# Antibody variants against a Fis family transcriptional regulator

The target is a Fis family transcriptional regulator: MKALGKREMGRLERELVACLTDACETAKAEIVGFSWLTHRLDPEDFPGSLRITWVFEQEADKAAAVAGDAKARMLALTCQALDHAGIQLDHPAWHVRYDSEEACARVHGGDWGKRLQGH

The starting antibody Fv, numbered sequentially along its heavy (H:) and light (L:) chains, is: VH: QVQLVQSGAEVKKPGSSVKVSCKASGGNFPEIFSSWVRQAPGQGLEYLGEVFPDSGYTNYNKKFKGRVTITADKSTSTAYMELSSLRSEDTAVYYCARDFPLGSPGGVFMAYWGQGTMVTVSS VL: DVVMTQSPLSLPVTLGQPASISCRSSQSLLSSNGKYYLNWFQQRPGQSPRRLIYKVSNRDSGVPDRFSGSGSGTDFTLKISRVEAEDVGVYYCMQGDPDTDTFGQGTKLEIK

Predicted complex (target, then binder):
């Protein structure tokens, strides 16, 4: 990617959020047990630090999706969102994470802010 | 359920500054975006700007360029809007709103709103 | 910047009758991903705004199905199939944009 100023990065991040929201809406219609997705980034290491986390309600649903055809679909939807936002990654799959409400509740008491800090 | 709770009403003199806070409470939603909107008495809604908590990147309405500063403290799930060089026409209710691309309804652009903070600017 | 123009600005409606609110933008709202980020908000008297419709036609959770949105390009419409007393308030369209979000002026809906 070209180096972007702070104003351009704000616009890019807003576009990414809009595109990821579209991916979320599509996936809720297609993928059993999928709940929501989010992103995190460090402005000092962009785009390399970008992480996109796909969250399921239950660990069992997450495990089934990751082991099955849904994994390729989640990656395709993520890549489509990144492409629409103008973000180019060498290895997009390395930037995708999978998690669950069940695991967050068990380990972090349901605190996603804390849960995502460790990613 | 997530609630956005804003700081209390303020009375300010012209030329001073005001800083309004907005804290997410009661929920486990990760913050993605904090937006600020104001409404003068009897008037419509006016967008001020927004901030992404993780990156710190901001977008501002050009009308307020130089007077509005929006920040976030992700450790406390709190966003702040500071308006400087206050004038009487800045008298308004100031709302925070947040985007959550999570679950249903899944849309972006101001999915959840705070209760509003009345700021009165008078001599 | 995009200018959002609503009509009518005042909308008195007989209870049980339909209502229609128009929102027109100064330029196309089509984004680079082929979607329109045009939202509708309701503000009941004395309350904070509440989102009703996102991306033109999608109802938020808990919004009655008598509310519907449509449109494309520069012309968008919010419809209420049968107005109820609880629908009194001001309705705003808003264009979501990477640079600046822009609201229409608002349409005040009242029961005749």
């Amino acid at each position: 990617m070209k180096a972007l100023g702070k104003r351009e990065m704000g616009r890019l991040e807003r576009e990414l959020v809009a595109c990821l929201t579209d991916a979320c809406e599509t996936a809720k219609a297609e993928i059993v047990g999928f709940s929501w997705l989010t992103h995190r980034l460090d402005p000092e290491d962009f785009p390399g630090s970008l992480r996109i986390t796909w969250v399921f309600e239950q660990e069992a649903d997450k495990a089934a999706a990751v082991a099955g055809d849904a994994k390729a679909r989640m990656l395709a939807l993520t890549c489509q969102a990144l492409d629409h936002a103008g973000i180019q990654l060498d290895h997009p799959a390395w930037h995708v994470r999978y998690d669950s409400e069940e695991a967050c509740a068990r380990v972090h008491g349901g605190d996603w802010g804390k849960r995502l800090q460790g990613h | 359920q997530v609630q956005l709770v804003q700081s209390g009403a303020e009375v300010k003199k012209p030329g001073s500054s005001v800083k309004v806070s907005c804290k997410a409470s009661g929920g486990n939603f990760p913050e993605i975006f904090s937006s600020w909107v104001r409404q003068a008495p009897g008037q419509g809604l006016e967008y001020l700007g927004e901030v992404f908590p993780d990156s710190g990147y901001t977008n501002y309405n050009k009308k307020f360029k130089g007077r509005v500063t929006i920040t976030a403290d992700k450790s406390t799930s709190t966003a702040y809007m500071e308006l400087s060089s206050l004038r009487s026409e800045d008298t308004a209710v100031y709302y925070c709103a947040r985007d959550f691309p999570l679950g249903s309804p899944g849309g972006v652009f101001m999915a959840y709103w705070g209760q509003g903070t009345m700021v009165t600017v008078s001599s | 910047d995009v200018v959002m123009t609503q009509s009518p600005l005042s909308l008195p409606v007989t209870l049980g009758q339909p209502a229609s609110i128009s929102c027109r933008s100064s330029q196309s709202l089509l984004s680079s991903n082929g979607k329109y980020y045009l939202n509708w908000f309701q503000q009941r008297p004395g309350q904070s705004p509440r989102r009703l419709i996102y991306k033109v036609s999608n109802r938020d959770s808990g919004v009655p199905d008598r509310f519907s949105g449509s449109g494309s390009g520069t012309d968008f419409t919010l419809k209420i199939s049968r107005v109820e007393a609880e629908d009194v308030g001001v309705y705003y369209c808003m264009q979501g944009d990477p640079d600046t979000d822009t609201f229409g002026q608002g349409t005040k809906l009242e029961i005749k």

All structures and outcomes here come from computer predictions, and none has been measured in a lab.

## The heavy-chain loops

The first trial combines H:Ile32Leu and H:Leu102Asp. H:Ile32 has no stable contact, while H:Leu102 rests against the target's Trp36 and Leu37 (target residues carry no prefix). Computed binding drops sharply, and the variant cannot be placed reliably on the target. Putting a carboxylate on a hydrophobic patch is a plausible cause, but the two mutations are not tested separately.

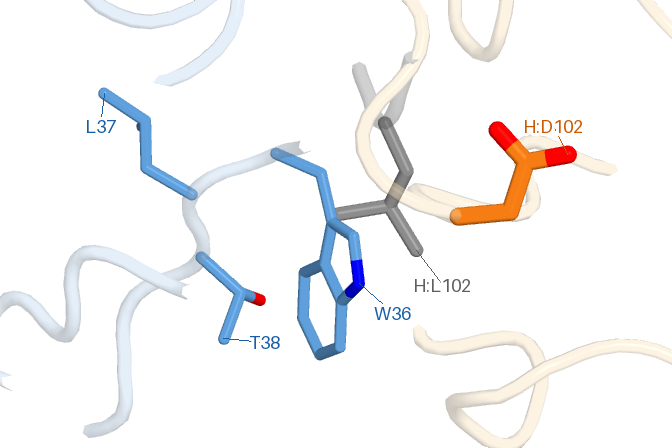
H:Leu102Asp overlaid on the starting pose, with the old side chain gray, the new one orange and target residues Trp36, Leu37 and Thr38 blue. These views use one predicted model apiece and draw its polar contacts as dashes; the text counts only contacts that most of the models share.

H:Thr58Ile changes a CDR-H2 residue that only grazes Gly10. The variant underperforms in silico. Isoleucine finds no steady partner, and three nearby contacts disappear: H:Phe52 with Val17, H:Ser55 with Leu41, and the hydrogen bond from H:Asn59 to the Gly10 backbone. The larger side chain may shift the loop.

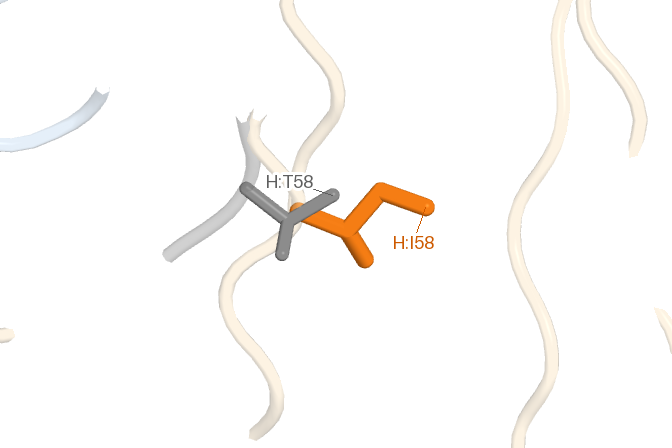
H:Thr58Ile, with no target residue near enough to show.

H:Phe29Lys replaces a CDR-H1 ring that has no lasting contact with the target. The modelled interaction gets much stronger, and this becomes the working design. The lysine lies against Trp36, as does H:Pro101, and the H:Gly103 backbone hydrogen-bonds to Lys28, although H:Asp99 loses its salt bridge to Arg14. Lysine's long chain and positive tip suit an aromatic face, which may help seat both loops.

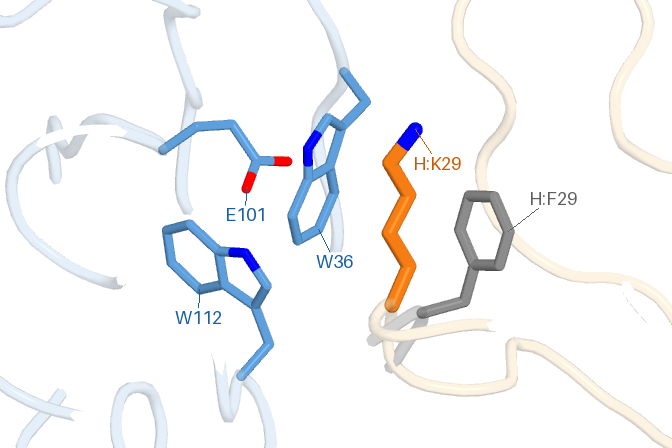
H:Phe29Lys beside target Trp36, Glu101 and Trp112.

## CDR-H2 and the light chain

Next, H:Tyr57Leu is paired with L:Pro98Lys. The tyrosine touches Met9 and Pro43, and the proline skims Arg11, Arg14 and Glu15. Computed binding goes up, so both join the working design. Leucine keeps the tyrosine's partners and adds Lys6, Gly10 and Glu13, while the lysine makes no steady contact. A better fit of leucine against the helix is plausible, though either mutation could contribute.

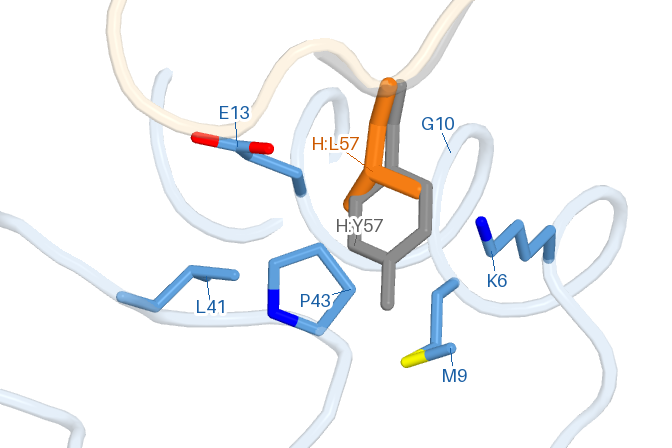
H:Tyr57Leu among target Lys6, Met9, Gly10, Glu13 and Pro43.

H:Asp54Thr and H:Thr58Ala together replace an aspartate salt-bridged to Arg40 and the threonine near Gly10. The modelled interaction is about as strong as before, and neither is kept. H:Thr54 only brushes Glu13, His39, Arg40 and Leu41, and the alanine has no stable partner. The salt bridge may be dispensable, or other changes, such as a new contact between H:Leu102 and Thr21, may offset its loss.

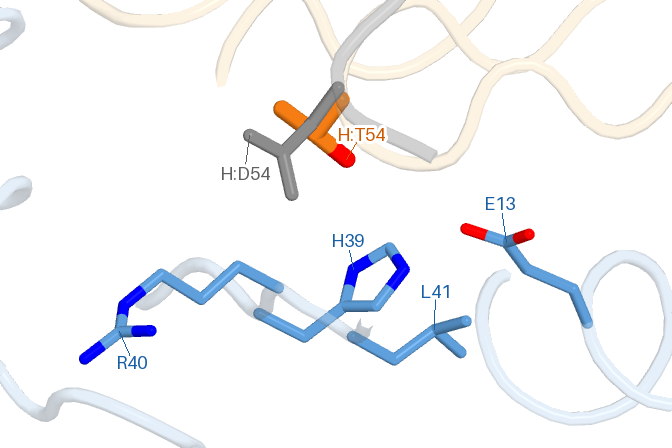
H:Asp54Thr near target Glu13, His39, Arg40 and Leu41.

H:Phe52Leu removes a ring that lies across Glu13, Arg14 and Val17. Computed binding goes down. Of those three, leucine reaches only Glu13, which suggests it is too small to cover this stretch of helix.

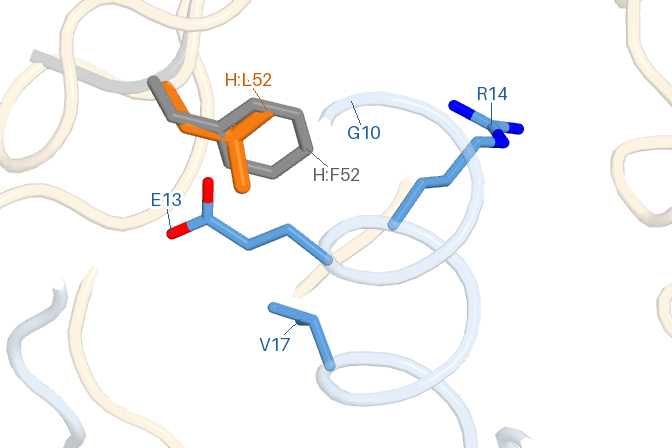
H:Phe52Leu facing target Gly10, Glu13, Arg14 and Val17.

H:Ser55Met comes with L:Asp101Asn. The serine hydrogen-bonds to Glu13 and touches Leu41 and Pro43, while the aspartate forms a salt bridge with Arg14. In silico, the pair underperforms by a wide margin. Methionine retains the packing but loses the hydrogen bond, asparagine holds Arg14 by a hydrogen bond alone, and H:Leu57 loses Lys6 and Gly10. Either polar change could account for the drop.

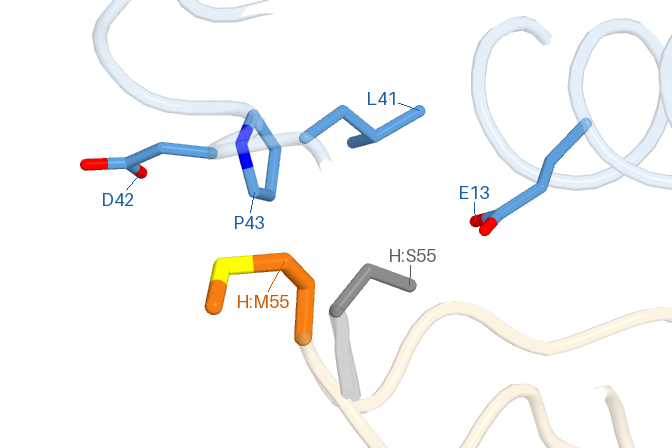
H:Ser55Met with target Glu13, Leu41, Asp42 and Pro43.

In CDR-L1, L:Lys35Gln changes a lysine that sits against Asp22. Computed binding holds level, and the lysine stays. Glutamine makes the same contact, so a positive charge seems unnecessary here.

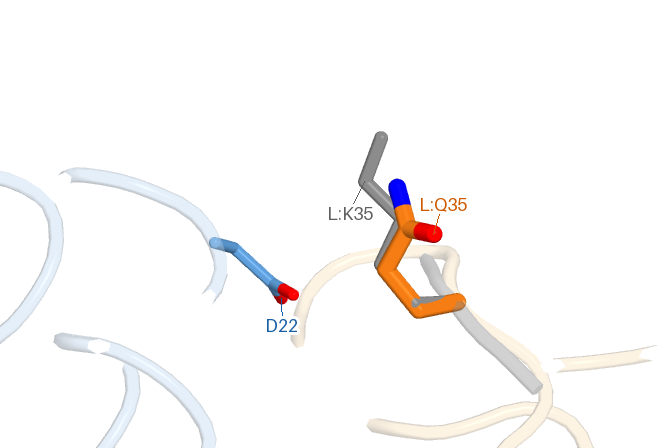
L:Lys35Gln next to target Asp22.

Another trial joins H:Phe52Trp to the framework mutation L:Tyr54Glu. The phenylalanine covers Glu13, Arg14 and Val17, and the tyrosine just reaches Glu25. The modelled interaction gets weaker. Tryptophan keeps all three partners, but the glutamate puts a negative charge near Glu25. Elsewhere, CDR-H3 gains contacts while H:Pro30 loses Trp36 and Thr38 and H:Ile32 loses Val17. Charge repulsion, displacement by the bigger ring, or both may be responsible.

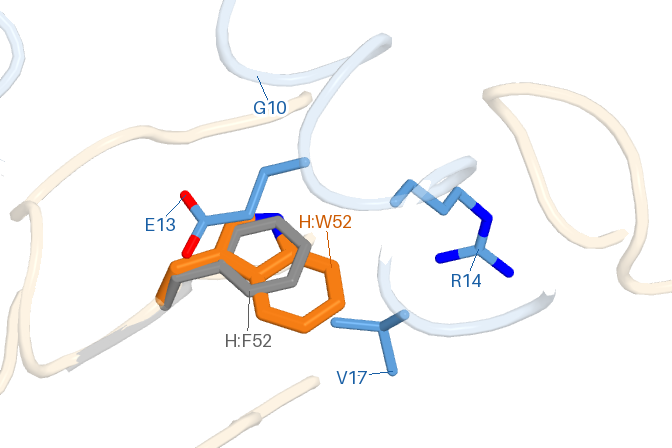
H:Phe52Trp against target Gly10, Glu13, Arg14 and Val17.

H:Phe52Lys swaps the same helix-covering ring for a flexible, charged chain. This variant underperforms the working design in silico. Lysine touches Glu13 and hydrogen-bonds to the Gly10 backbone, but gives up Arg14 and Val17. As with leucine, the likely cost is the loss of a broad packing surface.

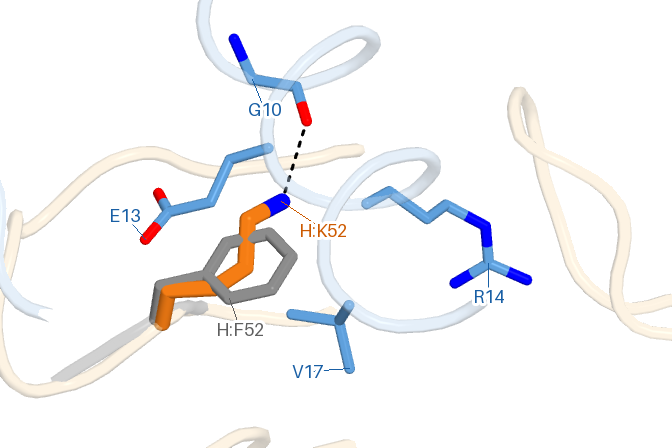
H:Phe52Lys alongside target Gly10, Glu13, Arg14 and Val17.

## Around the target's strands

H:Leu102Ile alters a CDR-H3 residue that has no consistent contact in the working design's model at this stage. Computed binding is essentially unchanged, and leucine is retained. Isoleucine nestles among Leu20, Thr21, Cys24 and Leu37, forming a backbone-to-backbone hydrogen bond with Leu37. These contacts bring no predicted advantage, perhaps because either isomer can occupy the patch.

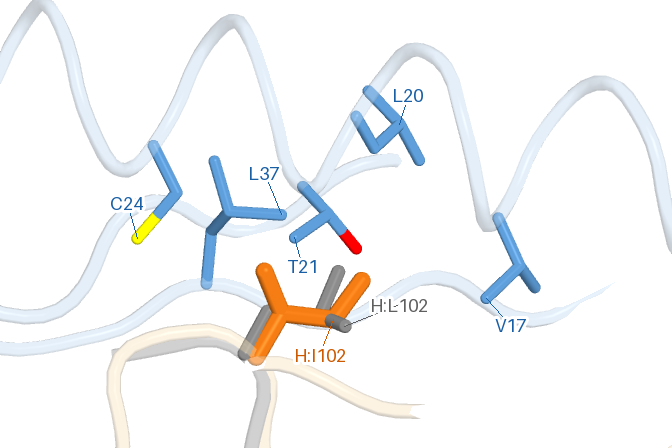
H:Leu102Ile among target Leu20, Thr21, Cys24 and Leu37.

H:Pro30Ile replaces a proline tucked against Trp36, Thr38, Trp112 and Leu116. The modelled interaction becomes far weaker. Isoleucine still meets Trp112 and Leu116 but loses the two strand residues. Proline's compact ring and restricted backbone probably let CDR-H1 reach strand and helix at once.

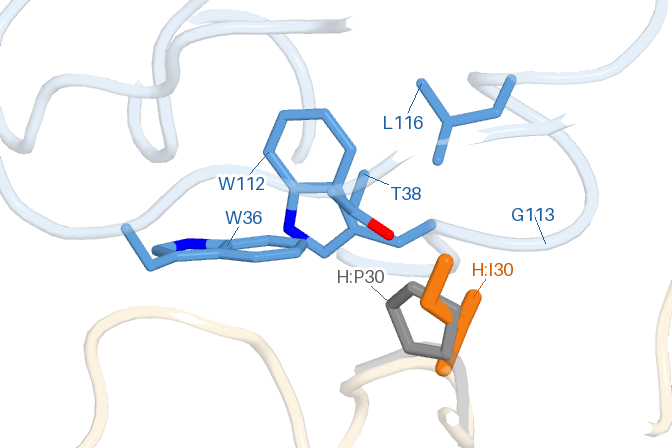
H:Pro30Ile with target Trp36, Thr38, Trp112 and Leu116.

## The helix face around Arg14 and Ala18

H:Phe33Ile changes a ring in only marginal contact with Arg14. The variant outperforms the working design in silico and takes its place. Isoleucine merely grazes Val17, so its direct contacts do not explain the gain. A smaller residue might give neighbouring loops room to settle.

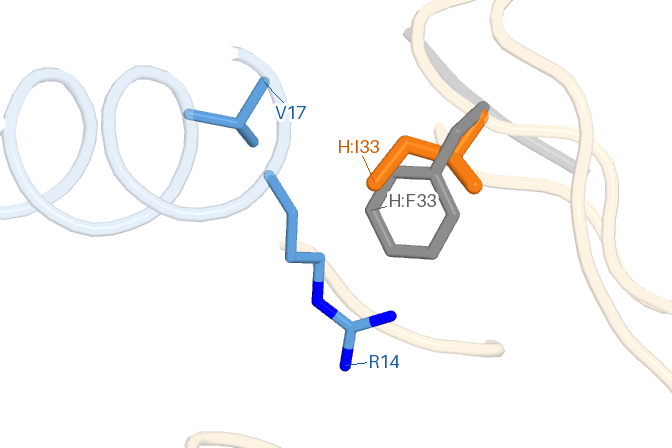
H:Phe33Ile near target Arg14 and Val17.

H:Phe109Leu shrinks a side chain resting on Arg14 and Ala18. Computed binding stays about the same, and the mutation is not carried forward. Leucine keeps only a faint contact with Arg14, suggesting that the ring's packing is not essential.

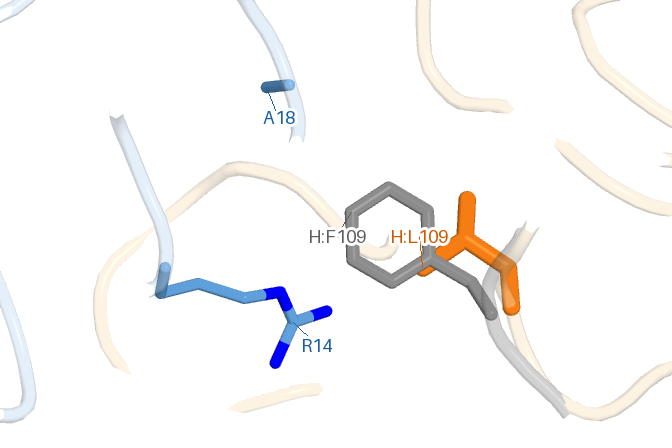
H:Phe109Leu beside target Arg14 and Ala18.

H:Val108Ile is tried with L:Tyr37Arg. The valine touches Val17, while the tyrosine lies on Ala18 and hydrogen-bonds to its backbone and to Asp22. The pair ties with the working design in silico and is set aside. Isoleucine still meets Val17, and arginine stays on Ala18 while trading the hydrogen bonds for a salt bridge to Glu15, possibly an even exchange.

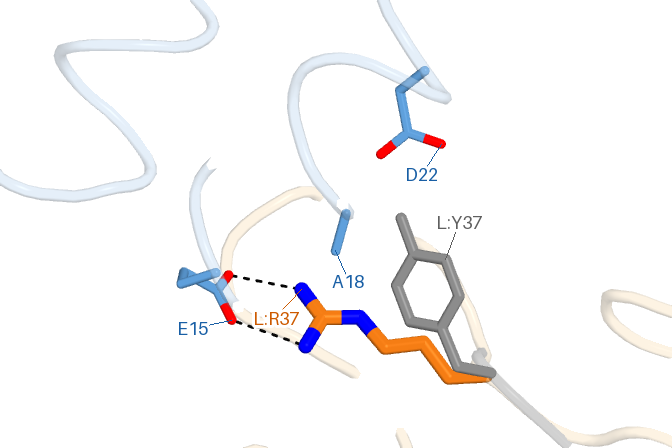
L:Tyr37Arg with target Glu15, Ala18 and Asp22.

H:Phe109Trp enlarges the ring that contacts Arg14 and Ala18. The modelled interaction hardly changes, so phenylalanine remains. Tryptophan sits on Ala18 and Thr21 instead. Together with the leucine variant, this suggests that the position accepts hydrophobic residues of several sizes.

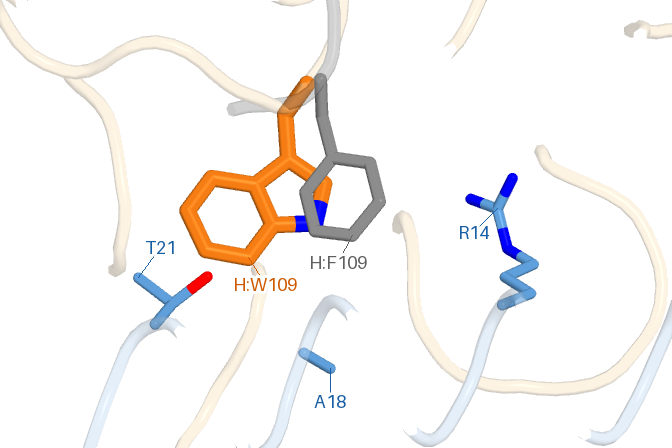
H:Phe109Trp facing target Arg14, Ala18 and Thr21.

## The whole interface

The best design carries H:Phe29Lys, H:Phe33Ile, H:Tyr57Leu and L:Pro98Lys, and far outperforms the start in silico: VH: QVQLVQSGAEVKKPGSSVKVSCKASGGNKPEIISSWVRQAPGQGLEYLGEVFPDSGLTNYNKKFKGRVTITADKSTSTAYMELSSLRSEDTAVYYCARDFPLGSPGGVFMAYWGQGTMVTVSS VL: DVVMTQSPLSLPVTLGQPASISCRSSQSLLSSNGKYYLNWFQQRPGQSPRRLIYKVSNRDSGVPDRFSGSGSGTDFTLKISRVEAEDVGVYYCMQGDKDTDTFGQGTKLEIK

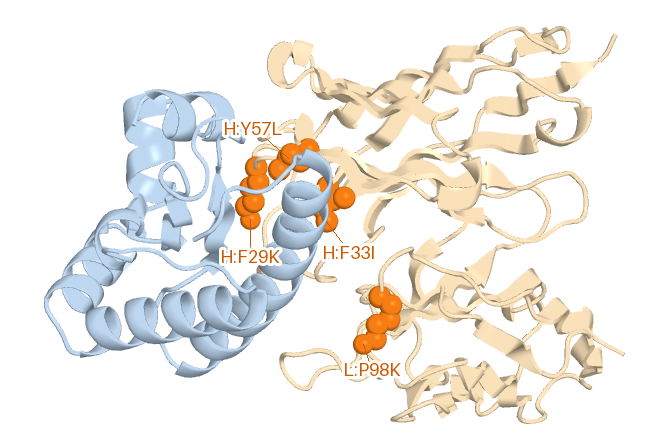
The final complex, with the target pale blue, the binder pale orange and the side chains that differ from the start as orange spheres.

The predictions favor a binder that covers both the Trp36 patch and the helix bearing Glu13, Arg14 and Val17. Single mutations give the clearest preferences: lysine at H:29 against Trp36, proline at H:30 spanning Trp36 and Trp112, phenylalanine at H:52 across the helix, and isoleucine over phenylalanine at H:33.

Paired mutations point less firmly to leucine at H:57, a small hydrogen-bond donor at H:55 for Glu13, an acid at L:101 for Arg14, and an aliphatic residue at H:102. In the final model, H:Leu102 fills the patch formed by Leu20, Thr21, Cys24 and Leu37. Positions H:109 and L:35 tolerate the substitutions tried.

The predictions argue against isoleucine at H:30 or H:58 and against removing the ring at H:52. More tentatively, they also discourage an acid at H:102, beside hydrophobic residues, or at L:54, beside Glu25.